# Antibody Fv replacements against a VOC domain-containing protein

The target is a VOC domain-containing protein.

Target sequence: MLAALDHVQLAAPPGTEDALRAFYTGALGMTEIPKPPVLAARGGCWFRAGSVQLHVGVERDFRPAKKAHPGLRVTGIDALAARLTAHGAPVTWDDDLPGHRRFYSEDPAGNRLEFLQPH

Starting Fv, numbered sequentially along its heavy (H:) and light (L:) chains: VH: QVQLVQSGAEVKKPGASVKVSCKAFGYNFIFYAIHWVRQAPGQGLEWVGWIQPKSGKTRYAQKFQGRVTMTRDTSISTAYMELSRLRSDDTAVYYCARLYVFPPDGGLSWGQGTMVTVSS VL: DIQMTQSPSSVSASVGDRVTIACQASQYINVFLNWYQQRPGKAPQLLIYAASNLQSGVPSRFSGSGSGTDFTLTINSLQPEDFATYYCQQMYSIPITFGGGTKLEIK

Modelled complex:
Amino acid sequence: MLAALDHVQLAAPPGTEDALRAFYTGALGMTEIPKPPVLAARGGCWFRAGSVQLHVGVERDFRPAKKAHPGLRVTGIDALAARLTAHGAPVTWDDDLPGHRRFYSEDPAGNRLEFLQPH
Amino acid sequence: QVQLVQSGAEVKKPGASVKVSCKAFGYNFIFYAIHWVRQAPGQGLEWVGWIQPKSGKTRYAQKFQGRVTMTRDTSISTAYMELSRLRSDDTAVYYCARLYVFPPDGGLSWGQGTMVTVSS
Amino acid sequence: DIQMTQSPSSVSASVGDRVTIACQASQYINVFLNWYQQRPGKAPQLLIYAASNLQSGVPSRFSGSGSGTDFTLTINSLQPEDFATYYCQQMYSIPITFGGGTKLEIK
């Protein structure tokens, strides 16, 4: 039986790793975690915040998905939105999900990200 | 090495417009917001706004809304700030900068500044 | 908007002195505060990021502390090159705002 979500795999073009680090560690406050040596040669970077893991792999022909994205549960959602905005990330609020406050953003590669907090 | 190089000093009359350029070197331009900050002679620093080069999206301080336009040309890694309907209190050095609370590996970078003088 | 109140506005000190500059935010900003040094005619340079982290290449006589609303920049054993203007800057929300500056002059 399924036990938990271990991680979400995202993709990015080659050469985006510094921008991804600035976004995921600097703006989001995640910690970069090391890739196994056998995988490190592929490029990309892995990030963690508590039980949340995002793995960003290099994809040469990368196109961000228009709809597919991770939804991330957060605390202090207003402060997070303000911080992402201060760092030049887009923030788009909506109220379409009952019982939650949420906004969408993008990482530097254009991956859509959803951030939400229950009422 | 990360570097931001700005266009030269400008002297303008009240009511005119000015367009300052900021060319990026040593990093991938489209992945980092460019902020504009100004400093009047002998005064402190004032944020004007930012542009995200990949999308072209902008945010402006309310004080400048309606008078400032930020654009970019990704093919030459250059950001622009245009300020219209100039008045004497727009006299300042205008900086472009990469600003982060946790700097990326190339660090923060500020352009050398562009003096804009507005006088009749 | 988050107002950043910096004190003192100027300080006169001697080489070898210890100087403390305070910065207060009008609202909670966690640790999202940077300190800059600006020499006359030059762009600002980052000294301290995220309240307490020393930027690479900055001498260890500089240090920062604080969180929430109250922040401090400390310069131990002043050197001749330290006579400049210092700014705090919040990056918690837009508009990004700076302190009014502290001019450090040689006595």

All structures and binding effects here are model predictions, and experiments might show something different.

## H:P104E

H:Pro104, in CDR-H3, only grazes the target's Ala22. For binding, its replacement with glutamate is predicted to be strongly detrimental compared with the starting design, the initial reference. The candidate has no reliable bound structure. Proline restricts the backbone, so its role may be to shape the loop.

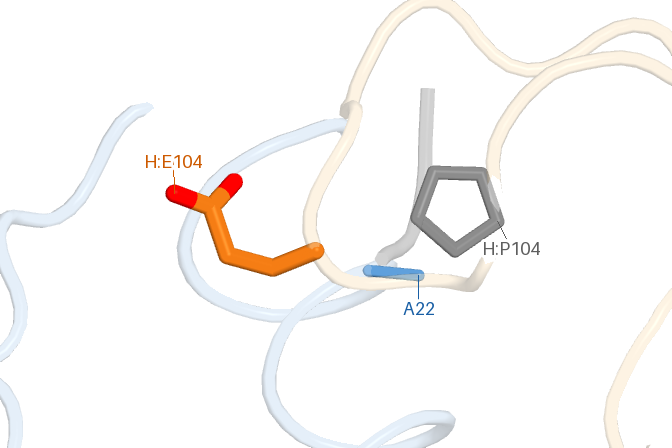
H:P104E overlaid on the reference pose, with the old side chain in gray, the new one in orange and target Ala22 in blue. In every panel, a dashed line is a polar contact in that particular model; a bond that most other predictions lack is treated as absent in the text.

## H:P104F

Phenylalanine replaces the same proline beside target Ala22. Judged against the reference, this candidate's predicted hold is far looser. It cannot be placed with confidence either. Since a hydrophobic ring does as poorly as an acid, the loss of proline or the added size is a likelier cause than polarity.

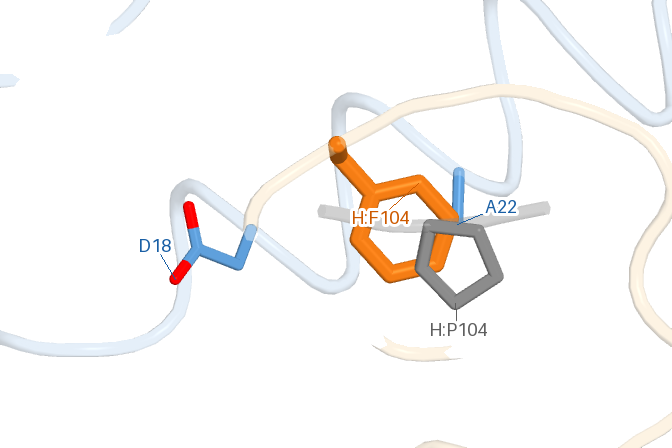
H:P104F with target Asp18 and Ala22.

## L:I94Y

L:Ile94, in CDR-L3, rests against Thr85 and Ala86 on a target helix. The sequence with tyrosine here is predicted to bind much more loosely than the reference. No dependable pose emerges, but a long aromatic side chain plausibly overfills a space suited to isoleucine.

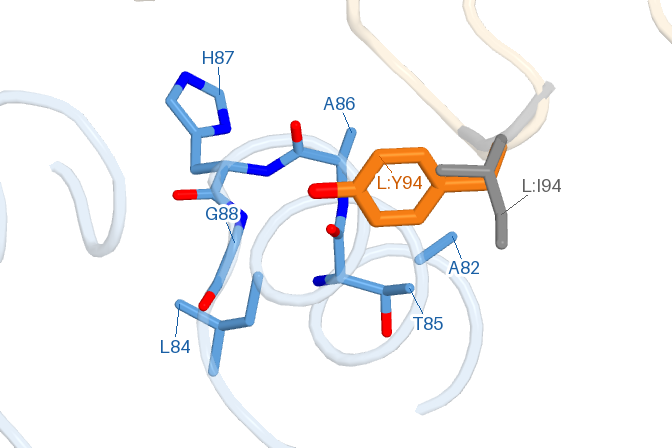
L:I94Y overlaid on the reference pose, with target Ala82 and Leu84 through Gly88.

## L:Y92F

L:Tyr92 lies against target Ala79, and its backbone hydrogen-bonds to that of target Arg83. With phenylalanine here, the prediction is weakened binding relative to the reference. Both interactions persist, so the contacts do not explain the drop. The missing hydroxyl suggests that this site prefers some polarity.

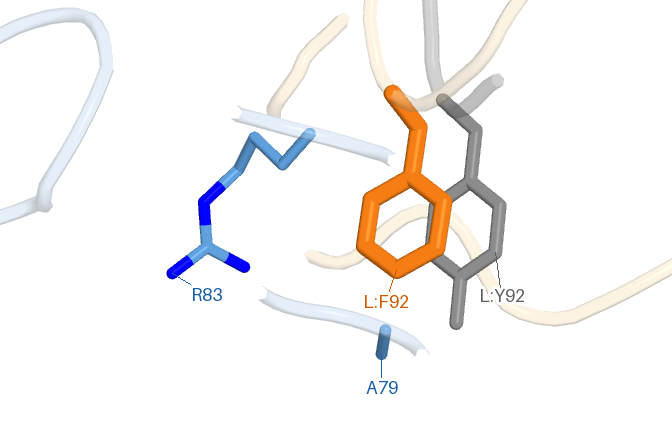
L:Y92F with target Ala79 and Arg83.

## H:W50S

H:Trp50, in CDR-H2, hydrogen-bonds to the target backbone at Thr85 and covers Gly88. The computed verdict on serine here is strongly detrimental. The bound arrangement is uncertain, though serine is probably too short to supply either the indole's hydrogen bond or its broad packing face.

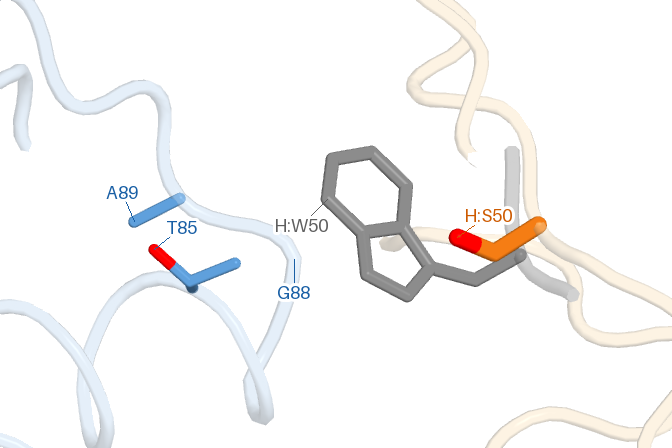
H:W50S with target Thr85, Gly88 and Ala89.

## H:A33Q

H:Ala33, in CDR-H1, sits just within reach of target His87 and Gly88. For predicted binding, glutamine here is highly detrimental. The model finds no convincing complex. Alanine may occupy a narrow gap where a longer side chain would push the partners apart.

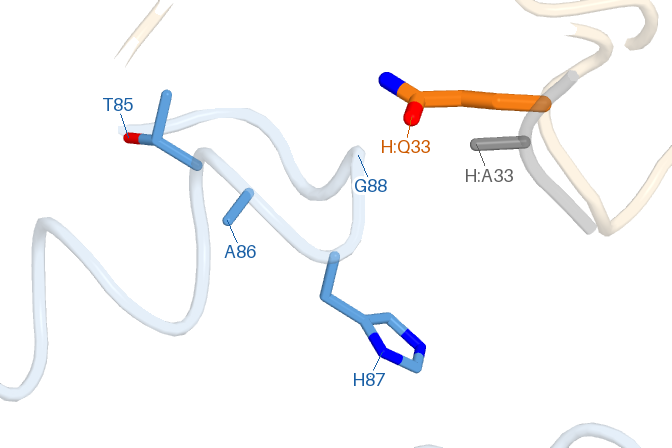
H:A33Q with target Thr85, Ala86, His87 and Gly88.

## H:K54M

H:Lys54, in CDR-H2, hydrogen-bonds to the backbone of Ala109 in a target loop. Against the reference, the methionine candidate's modelled hold is far looser, with no trustworthy pose. Methionine keeps much of lysine's length without its amine, which may leave a greasy chain beside polar backbone groups. The starting design remains the reference.

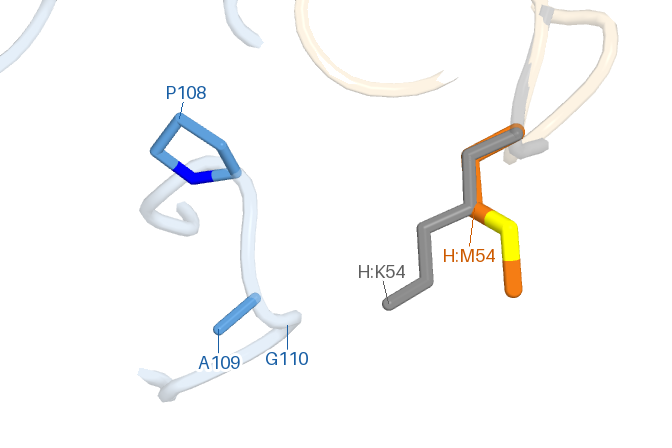
H:K54M overlaid on the reference pose, with target Pro108, Ala109 and Gly110.

## H:F31Y

H:Phe31, in CDR-H1, contacts target Thr16, Ala19 and Pro108. The sequence containing tyrosine here is predicted to bind more tightly, and it becomes the reference.

H:Tyr31 keeps the Thr16 contact, while H:Tyr32 and the backbone of H:Asp105 gain hydrogen bonds to target Asp18. The added hydroxyl shows no hydrogen bond of its own to the target, so the benefit may come from a small shift that seats the neighboring residues better.

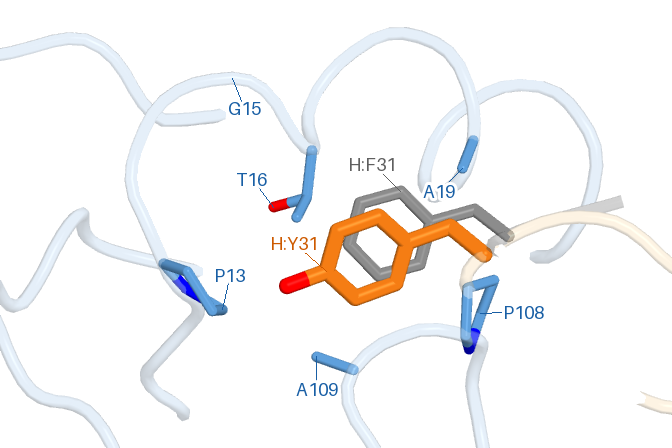
H:F31Y with target residues including Thr16, Ala19 and Pro108.

## L:Y92D

In the current reference, L:Tyr92 engages target Arg83 through a hydrogen bond between their backbones. With aspartate here, the prediction is improved binding, and the replacement joins H:F31Y in the reference.

The backbone bond remains. Elsewhere, H:Trp50 gains packing against target Thr85, and L:Phe32 loses it against target His87. A negative charge near Arg83 may help, although no salt bridge appears. Together with the phenylalanine result, this suggests that polarity matters more here than a ring.

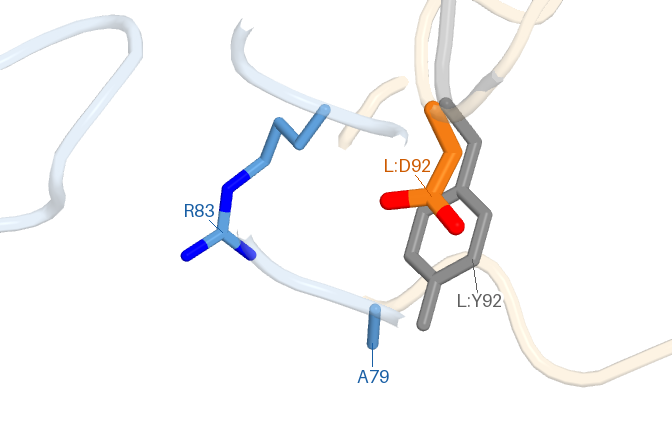
L:Y92D with target Ala79 and Arg83.

## H:Y31F

H:Tyr31, now against target Thr16 and Pro108, returns to phenylalanine. The computed verdict is detrimental, so the reference keeps tyrosine. H:Phe31 touches both residues and Ala19 as well, so wider contact need not mean better predicted binding. The hydroxyl appears useful with either tyrosine or aspartate at L:92.

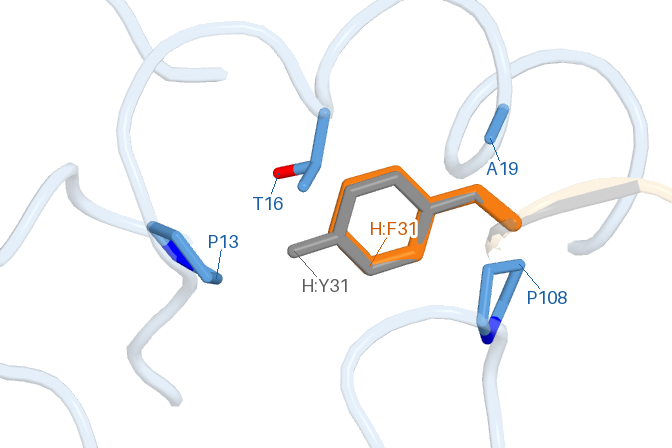
H:Y31F with target Pro13, Thr16, Ala19 and Pro108.

## L:F32L

L:Phe32, in CDR-L1, leans on target Arg83. For predicted binding, leucine here is about neutral, and the reference keeps phenylalanine. Leucine still meets Arg83, though L:Met91 loses its contact with target Ala86. A nonpolar surface against the arginine seems sufficient, whether aromatic or not.

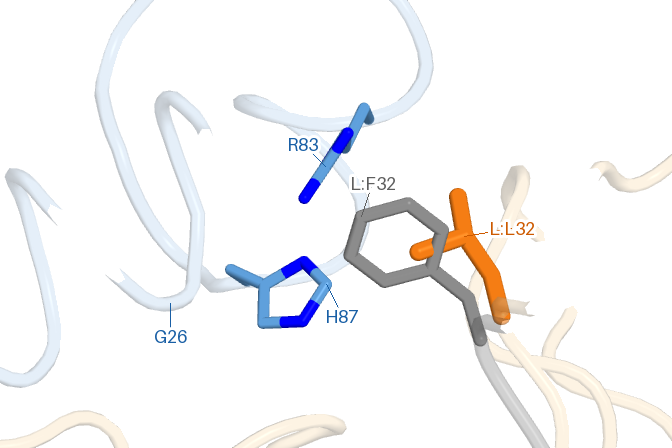
L:F32L with target Gly26, Arg83 and His87.

## H:Q52S

H:Gln52, in CDR-H2, makes only glancing contact with target Gly88. Judged against the reference, the serine candidate's predicted hold is much looser. No reliable pose results, and so faint a contact does not explain the loss. Glutamine might support its own loop or nearby binder side chains.

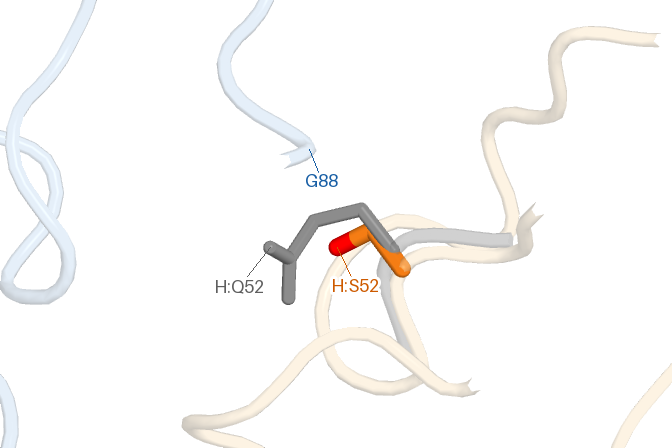
H:Q52S with target Gly88.

## H:P104R

H:Pro104 lightly brushes target Asp18 in the current reference. The sequence with arginine here is predicted to bind far more loosely.

H:Arg104 forms a salt bridge with target Glu106 and lies against Gly110. However, H:Tyr32 and H:Asp105 lose their hydrogen bonds to target Asp18, and H:Arg59 leaves target Thr85. The new ion pair apparently cannot repay that disruption. As with glutamate and phenylalanine, the loop may need proline's compact, rigid shape.

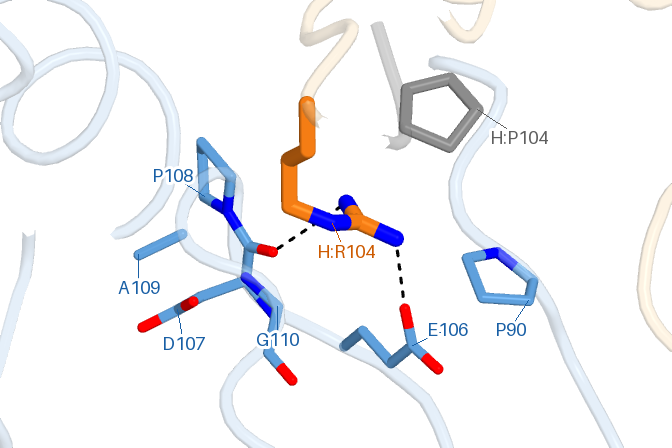
H:P104R with the reference binder overlaid on the new pose, showing target Pro90 and Glu106 through Gly110.

## H:A33L

Leucine replaces H:Ala33, which still just reaches target His87 and Gly88. The prediction is greatly weakened binding relative to the reference, with no well-defined complex. Polar glutamine and nonpolar leucine fare alike, which points to a size limit.

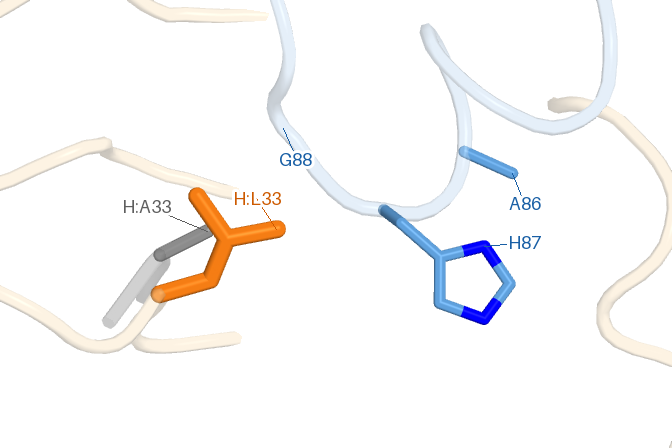
H:A33L with target Ala86, His87 and Gly88.

## H:F102Y

H:Phe102, in CDR-H3, lies over Gly26 on a target helix. The computed verdict on tyrosine here is beneficial, and this candidate becomes the reference.

The ring stays on Gly26, where the lack of a side chain leaves room for a flat group. H:Trp50 and H:Arg59 both lose packing against target Thr85, so the contacts do not account for the gain. The hydroxyl may suit a partly exposed ring edge.

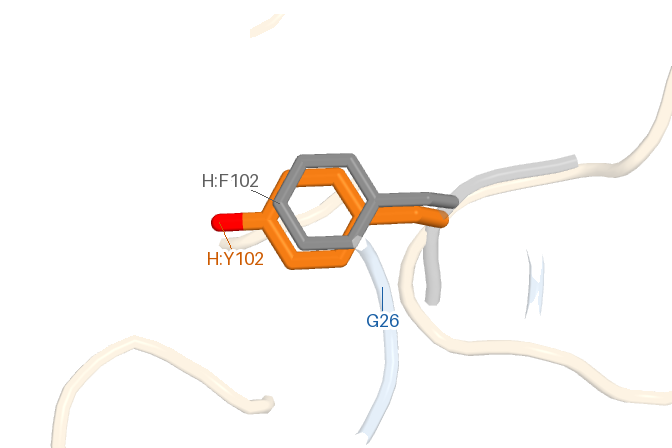
H:F102Y with target Gly26.

## H:K54G

In this reference, H:Lys54 only skims target Pro108 and Ala109, without its earlier hydrogen bond. For predicted binding, glycine here is roughly neutral, and lysine stays. H:Gly54 has no lasting target contact. Lysine thus seems dispensable in this background, and methionine's penalty may reflect either its nonpolar bulk or the starting design's reliance on that bond.

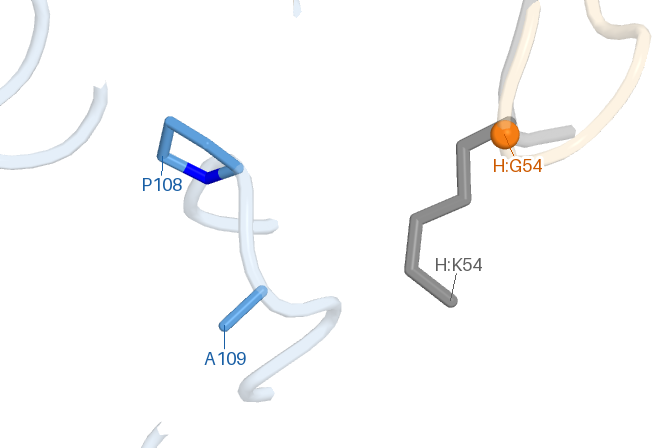
H:K54G with target Pro108 and Ala109.

## The design with H:F31Y, H:F102Y and L:Y92D

The best design overall carries these three replacements. It is predicted to bind far better than the start, and its interface is modelled with confidence.

Final sequence: VH: QVQLVQSGAEVKKPGASVKVSCKAFGYNFIYYAIHWVRQAPGQGLEWVGWIQPKSGKTRYAQKFQGRVTMTRDTSISTAYMELSRLRSDDTAVYYCARLYVYPPDGGLSWGQGTMVTVSS VL: DIQMTQSPSSVSASVGDRVTIACQASQYINVFLNWYQQRPGKAPQLLIYAASNLQSGVPSRFSGSGSGTDFTLTINSLQPEDFATYYCQQMDSIPITFGGGTKLEIK

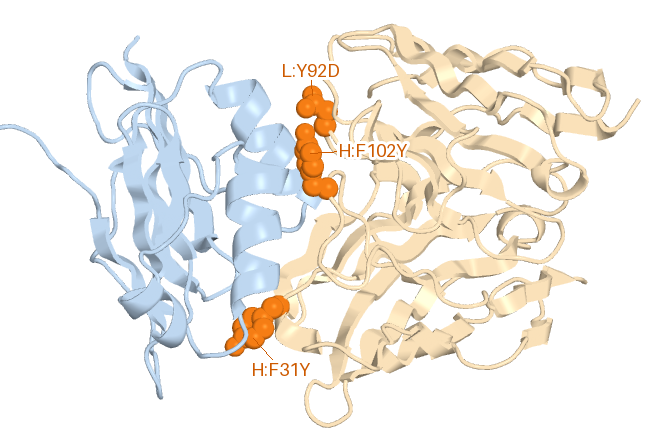
The whole final complex, with the target in pale blue, the binder in pale orange and the side chains changed by H:F31Y, H:F102Y and L:Y92D as orange spheres.

## What this target wants from a binder

The predictions favor aromatic side chains along the target's helical stretch from Thr16 to Gly26. H:Tyr31 meets Thr16, H:Tyr32 hydrogen-bonds to Asp18 and the Ala19 backbone, H:Tyr100 spans Ala22 and His87, and H:Tyr102 covers Gly26. Tyrosine is preferred to phenylalanine at H:31 and H:102. H:Asp105 also bonds to Asp18 through its backbone, despite their like charges.

From target Arg83 to Gly88, the favored design combines close packing with backbone hydrogen bonds. H:Trp50 bonds to Thr85, H:Val101 to His87 and L:Asp92 to Arg83, with aspartate the best side chain tried at L:92. Nonpolar L:Met91, L:Ile94 and L:Ile96 surround Ala86, while either phenylalanine or leucine serves at L:32.

The predictions argue against enlarging H:Ala33, shrinking H:Trp50 or H:Gln52 to serine, and replacing H:Pro104, even to gain a salt bridge. They also disfavor tyrosine at L:94, phenylalanine at L:92 and methionine at H:54. Several of these positions hardly touch the target, so light contact alone is a poor guide to what can be changed.